# Fitting a minibinder to a strand edge of bacterial acylphosphatase

An exposed β-strand edge offers backbone hydrogen bonds, but water can supply those too, so a binder must also complement the nearby side chains. On this bacterial acylphosphatase, they mix hydrophobic patches with charged groups. All structures and binding effects here were computed from predicted interfaces, and none was measured.

Target sequence: MSEPKDAPARDAGDVLVTVHGRVQGVGFRESMIAAAMALGVSGWVRNRIEGSVEAVLRGTPQARQALLRWSQRGPAAARVERVEVRPASAQESELVRDGFRRLETR

Starting 88-residue binder: SASLANGTLRIRPPKDAGSPAELTVGYRGLEMTYRYDARDSLAPPTLIEVKSDESLLTPEERARLRARLAERAKERIAMFREPPAAAQ

The two are predicted to dock like this:
Amino acid sequence: MSEPKDAPARDAGDVLVTVHGRVQGVGFRESMIAAAMALGVSGWVRNRIEGSVEAVLRGTPQARQALLRWSQRGPAAARVERVEVRPASAQESELVRDGFRRLETR
Amino acid sequence: SASLANGTLRIRPPKDAGSPAELTVGYRGLEMTYRYDARDSLAPPTLIEVKSDESLLTPEERARLRARLAERAKERIAMFREPPAAAQ
Repeated sequence: MSEPKDAPARDAGDVLVTVHGRVQGVGFRESMIAAAMALGVSGWVRNRIEGSVEAVLRGTPQARQALLRWSQRGPAAARVERVEVRPASAQESELVRDGFRRLETR
Repeated sequence: SASLANGTLRIRPPKDAGSPAELTVGYRGLEMTYRYDARDSLAPPTLIEVKSDESLLTPEERARLRARLAERAKERIAMFREPPAAAQ
């Protein structure tokens, strides 16, 4: 009997994305939330004190890829210099809820 | 094949229209960096750098992983290239 929930497949695919450049104070997080909602990506986004924006993306491989493609540019005022992607840790994935939300700066 | 869930990815977008982009795929201490034209989906990517932590993989393991990462990089670059703008 398969499990009633499909959470392991979703958790196994979560990625942490770190966006470097001129990416804070330019509406990046707000625009990313809007893009995530349009693409059906769950997760979260926050500023890091050292100046990057980091996010966890949960969704189908296609949806995560579309949001990653968006993050290479971000909103018009942003200047993205580098995007880094790795598997999300369990702690990072644990913060994901329904939808895509902003977390406090850390 | 190496999956995004188990590996790393780094993208340096083009600075200007017409400038190349770079993409690095990595897994278990092997990283492969490609340069590609973000606007021309028919131009093949160019492998420009391979870095390997020899303490993590035997030469045979490295050769097999290199082949998998090369295919992953090709797949990822195809996904990140822009579609032709004239259709929209």

Initially, the binder's first strand paired with target Val83 and Val85, while its helix lay against target Gln65, Leu68 and Arg69. All mutations refer to the binder.

## The end of the strand and the helix contacts

In trial 1, Pro13Ser was predicted to bind far worse. The proline, just beyond the first strand, had rested against target Gln72, and with serine no reliable complex emerged. The ring may supply both a nonpolar surface and a backbone restraint that serine lacks.

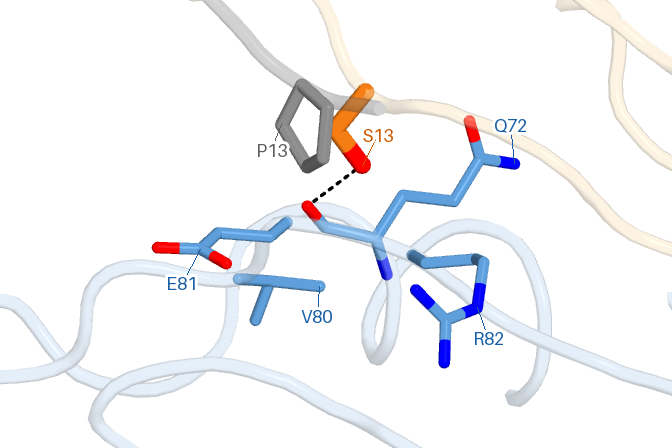
Pro13Ser near target Gln72, Val80, Glu81 and Arg82, with the old side chain gray, the new one orange and target residues blue. These views use one predicted model apiece and draw its polar contacts as dashes; the description keeps to bonds found in a majority of the models.

Trial 2, Phe80Leu + Ala87Leu, raised computed binding and became the best design so far. On the helix, Leu80 kept phenylalanine's contact with target Leu68 but not Arg69. In the tail, Leu87 reached target Leu39, where alanine had no lasting partner. The binder shifted, and its Ile11 gained packing against target Leu68 and Val83. Better hydrophobic fit is plausible, though this trial could not divide the credit.

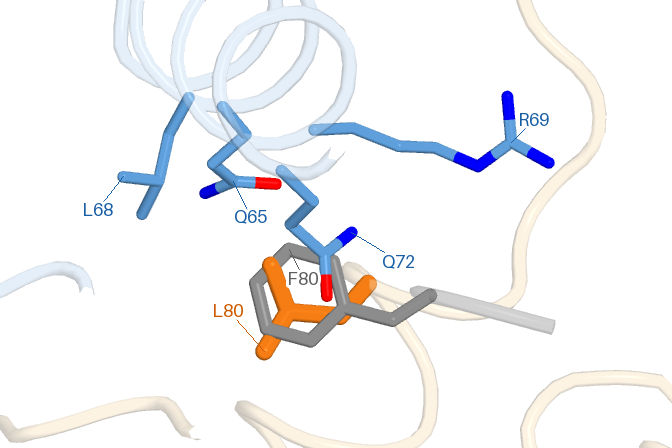
Phe80Leu beside target Gln65, Leu68, Arg69 and Gln72.

With Arg76Tyr in trial 3, the modelled interface improved, and the mutation was carried forward. This helix arginine had formed a salt bridge with target Asp11, whereas tyrosine found no consistent partner. The binder moved and lost contacts with target Ala7, Ala9 and Arg69, so the contacts do not explain the gain.

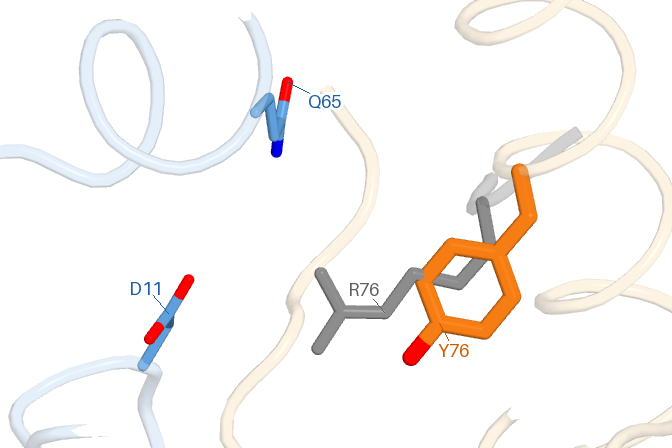
Arg76Tyr with target Asp11 and Gln65.

Arg68Gln, in trial 4, left computed binding about level and was not kept. The helix arginine had hydrogen-bonded to the backbone of target Asp6, and the shorter glutamine made no regular contact. That bond apparently contributed little.

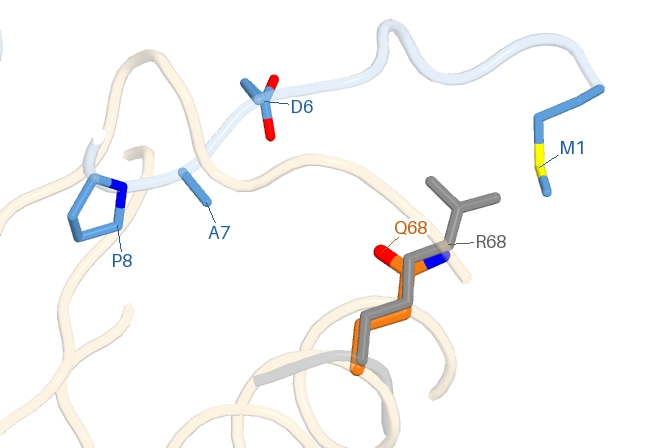
Arg68Gln near target Met1, Asp6, Ala7 and Pro8.

Trial 5, Met79Asn, was predicted to bind about as well and was also set aside. Methionine's packing on target Gln65 gave way to a hydrogen bond, while the backbone bond from this helix position to target Arg69 persisted. Elsewhere, binder Leu65 met target Asp6. A polar contact may have compensated for the lost nonpolar one.

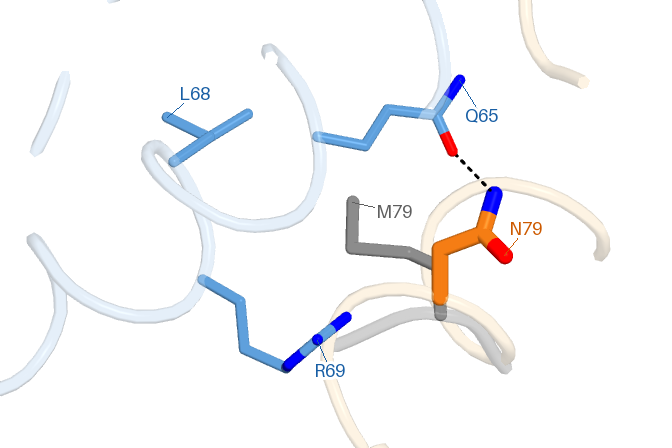
Met79Asn beside target Gln65, Leu68 and Arg69.

## The paired strand and the neighboring helix

In trial 6, Ala5Asn + Ile11Gln made the modelled interface deteriorate sharply. Ala5, in the opening loop, had only grazed target Pro87. Ile11, on the strand, had packed against target Leu68, Gln72 and Val83 and shared backbone hydrogen bonding with Val83. The mutant had no dependable placement. Putting an amide into that largely hydrophobic patch is the likelier cause, although the mutations were not separated.

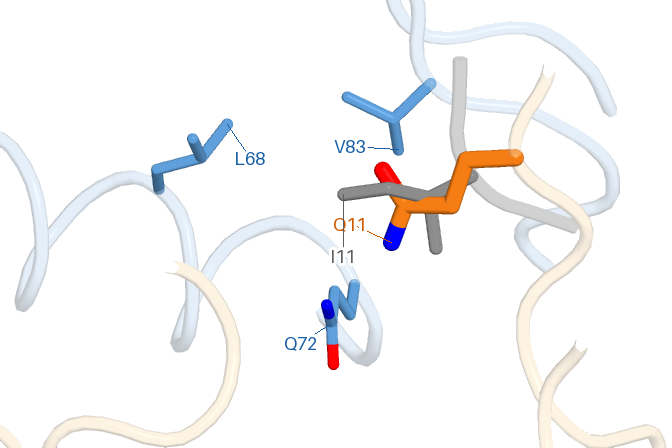
Ile11Gln with target Leu68, Gln72 and Val83.

Ile11Met alone, in trial 7, was predicted to bind worse. Methionine retained the same three target partners and the backbone pairing, but the binder shifted. Hydrophobicity alone therefore seemed insufficient: isoleucine's branched, strand-favoring shape may fit better than a flexible chain.

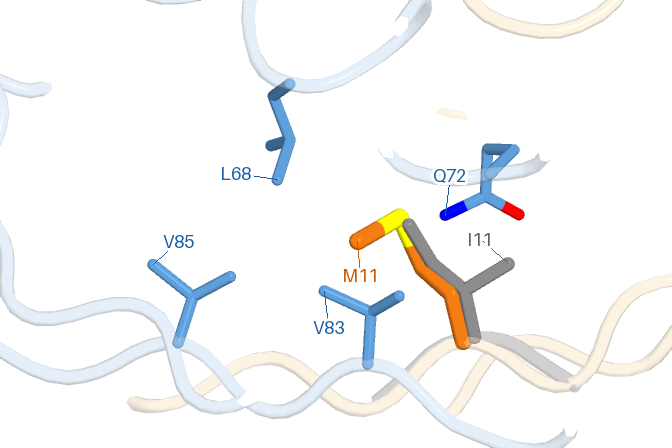
Ile11Met among target Leu68, Gln72, Val83 and Val85.

Computed binding went down with the helix pair Leu65His + Met79Gln in trial 8. Neither residue at binder position 65 held a target contact, and Gln79 preserved methionine's packing on target Gln65 and backbone bond to target Arg69. The binder repositioned, but these unchanged contacts leave the decline unexplained.

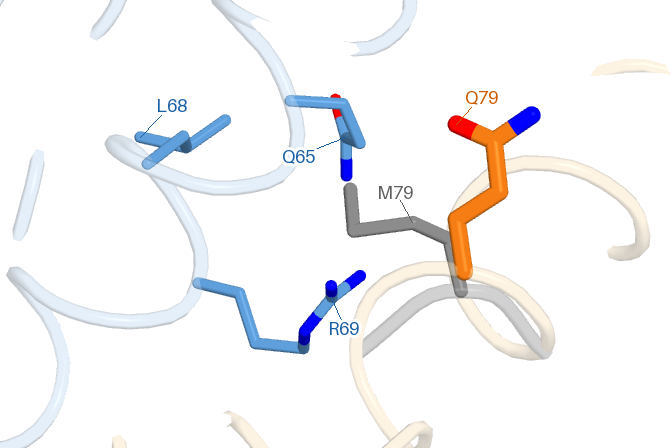
Met79Gln beside target Gln65, Leu68 and Arg69.

## The binder's opening loop

Trial 9, Ala5Met + Arg64Glu, left the modelled interface essentially unchanged. Met5 packed against target Ala12 and Pro87, where alanine had only brushed Pro87. On the helix, Glu64 lost arginine's faint contact with target Glu3. The effects may have been small or may have cancelled, and the pair was dropped.

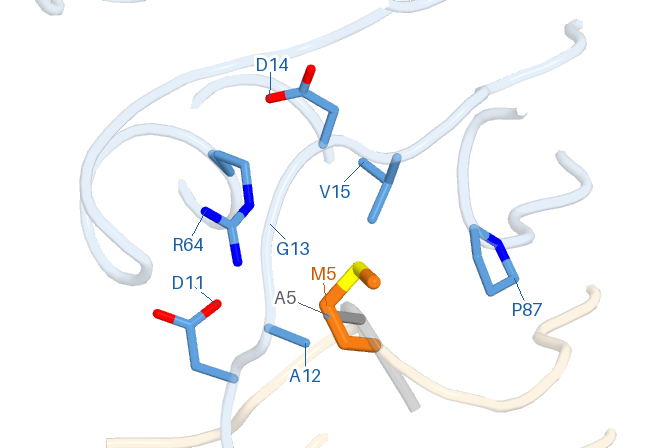
Ala5Met near target Asp11, Ala12, Arg64 and Pro87.

Ala5Tyr, in trial 10, was predicted to bind about the same and was not adopted. Despite its size, tyrosine only skimmed target Asp11 and Pro87, suggesting that the ring found no pocket. The binder shifted, and its Met79 gained packing on target Arg69.

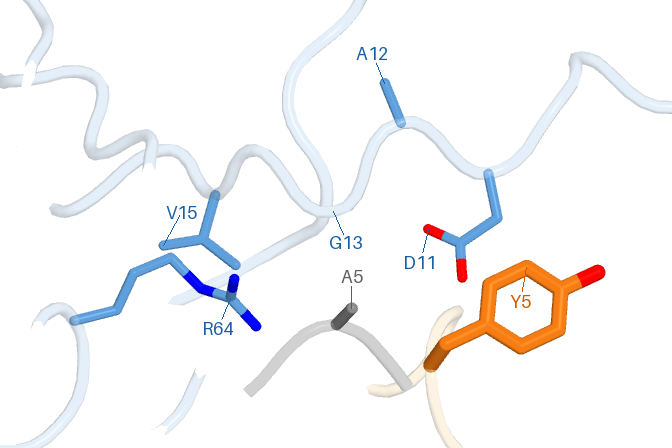
Ala5Tyr near target Asp11, Ala12, Val15 and Arg64.

In trial 11, computed binding held steady with Ala2Val, which was not kept either. Alanine had lightly touched target Asp11 and Gln65, and valine had no persistent contact. This end of the loop seemed peripheral.

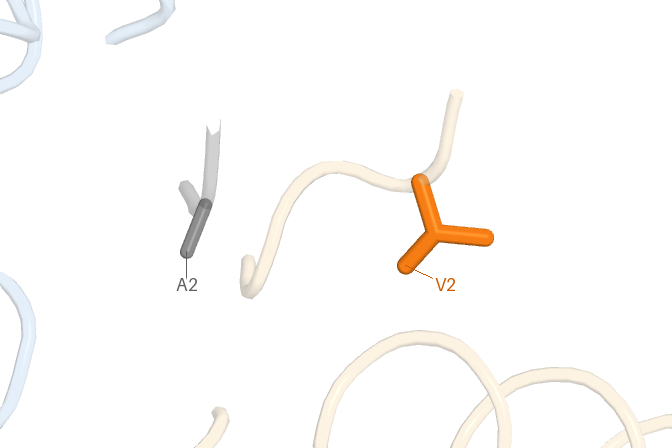
Ala2Val, with the old binder overlaid on the new pose and no target residue close enough to draw.

Trial 12, Gly7Pro, was predicted to bind better and became the best design so far. Glycine had grazed target Val85, Arg86 and Pro87, and proline grazed only Val85. As the binder shifted, however, its Ala5 formed a backbone hydrogen bond with target Asp11, and its Asn6 packed on Asp11 and bonded to the backbone of target Ala12. Proline probably helped indirectly, by restricting the loop to a shape that presented these neighbors.

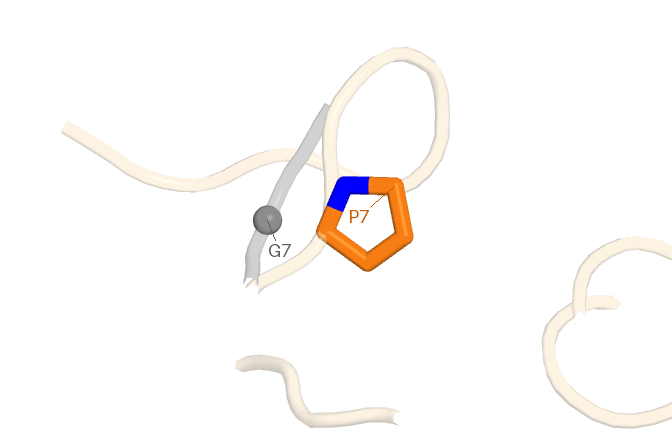
Gly7Pro, with no target residue close enough to draw.

## Strand, helix and tail contacts

The modelled interface deteriorated greatly in trial 13, with Leu9Phe + Ile11Val. Both strand positions kept their backbone pairing, but Phe9 lost leucine's packing on target Val85, and Val11 lost isoleucine's on target Leu68, Gln72 and Val83. The loop's bonds to target Asp11 and Ala12 also disappeared, despite new contacts by binder Asn6 and Pro13. Valine may be too short and phenylalanine too bulky; backbone pairing alone did not appear sufficient.

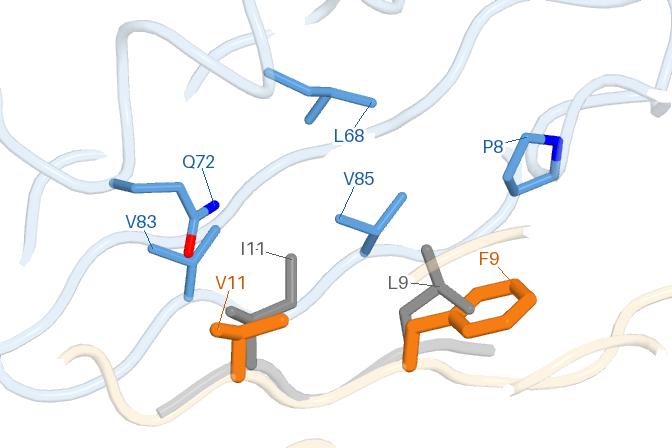
Leu9Phe + Ile11Val with target Pro8, Leu68, Gln72, Val83 and Val85.

Trial 14, Ala5Leu + Leu80Phe, lowered computed binding. Leu5 lost alanine's packing on target Pro8 and backbone bond with target Asp11. Phe80 covered target Leu68, Arg69 and Gln72, whereas leucine had packed on Leu68 and made a backbone bond to Gln72. Some contacts appeared elsewhere, but binder Arg72 and Glu75 let go of target Arg10. Losing the hold on that target loop may have outweighed the broader packing, and either mutation could be responsible.

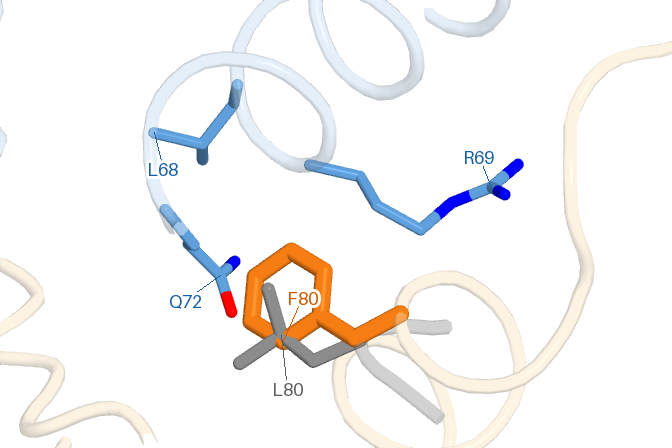
Leu80Phe against target Leu68, Arg69 and Gln72.

Arg72Glu, in trial 15, was predicted to bind worse. The helix arginine had formed a salt bridge with target Asp11 and packed on target Arg10 despite their like charges. Glutamate engaged neither, and the shifted binder's Ala5 and Tyr76 also lost their contacts with Asp11. Pairing with that aspartate seemed to matter more than avoiding the neighboring positive charge.

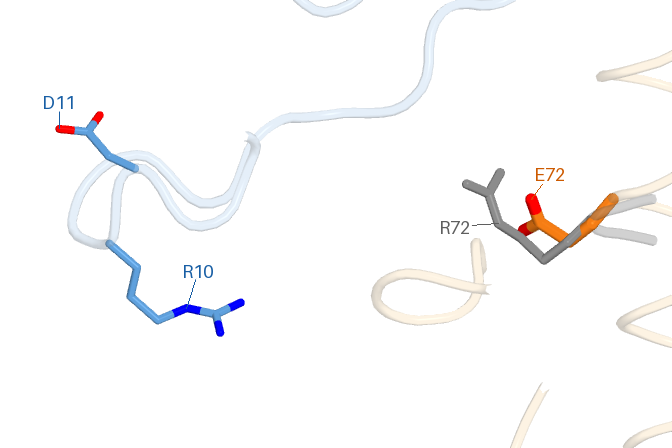
Arg72Glu with target Arg10 and Asp11.

In trial 16, Gln88Ile brought no clear change in computed binding and was not retained. The terminal glutamine had brushed target Arg69, while isoleucine packed on target Trp70. A hydrophobic contact from a presumably mobile chain end may be worth little.

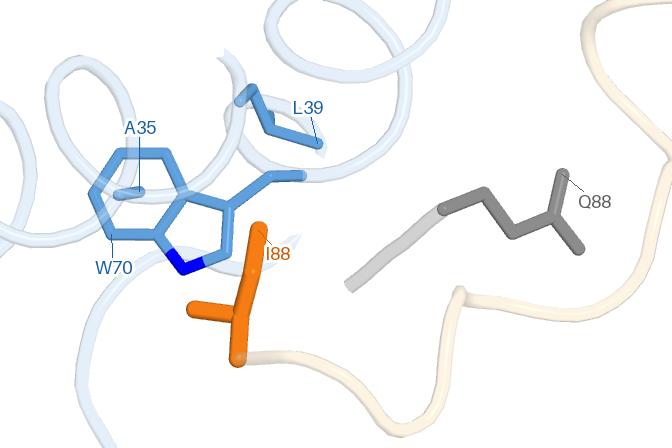
Gln88Ile near target Ala35, Leu39 and Trp70, with the old binder overlaid on the new pose.

Trial 17, Ala5Arg + Leu9Phe, was predicted to bind much worse. Arg5 lost alanine's contacts with target Pro8 and Asp11, and Phe9 again kept its backbone pairing with target Val85 without packing on it. The binder shifted: its Tyr76 reached target Leu68, but its Asn6 left the target loop and its Ile11 left target Gln72. Two large declines involving Phe9 cast suspicion on the ring, though it was never tested alone.

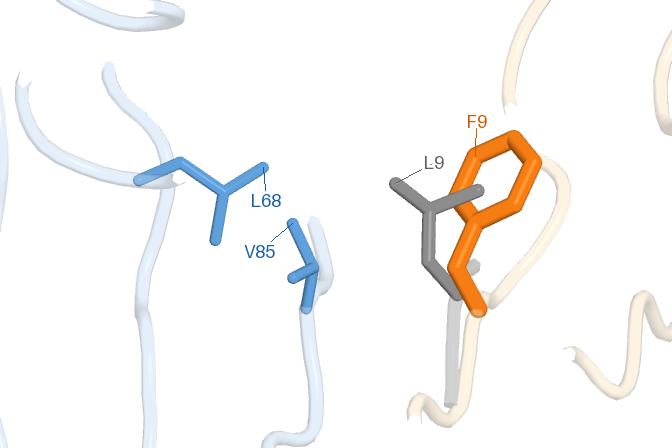
Leu9Phe beside target Leu68 and Val85.

## What the target asks of a binder

The best design overall came from trial 12 and carried Gly7Pro + Arg76Tyr + Phe80Leu + Ala87Leu. It was predicted to bind far better than the start, with a confidently modelled interface.

Final binder: SASLANPTLRIRPPKDAGSPAELTVGYRGLEMTYRYDARDSLAPPTLIEVKSDESLLTPEERARLRARLAERAKEYIAMLREPPAALQ

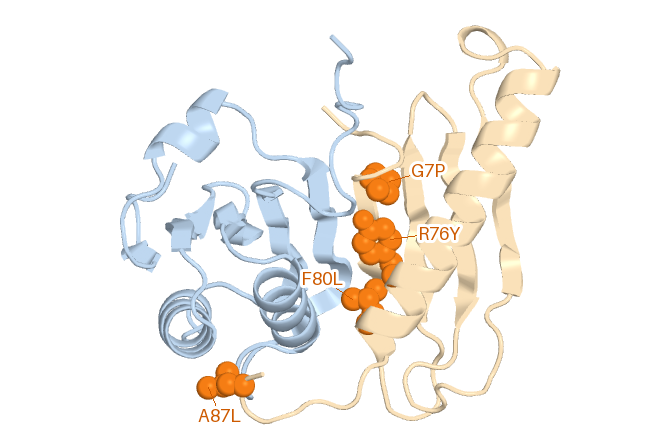
The whole final complex, with the target pale blue, the binder pale orange and side chains that differ from the start as orange spheres.

The predictions favor a binder strand paired with target Val83 and Val85 and backed by well-fitting aliphatic side chains: Leu9 on Val85, and Ile11 against target Leu68, Gln72 and Val83. Binder Pro13 should follow, resting on target Gln72. Leucines at binder positions 80 and 87, favored as a pair, finished against target Leu68 and Ala35, respectively.

The target's N-terminal loop appears to want polar partners. In the final model, binder Arg72 and Tyr76 engaged target Asp11, and binder Glu75 paired with target Arg10. Binder Pro7 probably positioned Ala5 and Asn6 for hydrogen bonds to the same loop.

On the binder, the predictions argue against serine at 13, methionine at 11 and glutamate at 72. From combined mutations, they also caution against glutamine or valine at 11, phenylalanine at 9, and large residues at 5 once Pro7 is present. Added hydrophobic bulk at either chain end, at positions 2 and 88, brought no predicted benefit.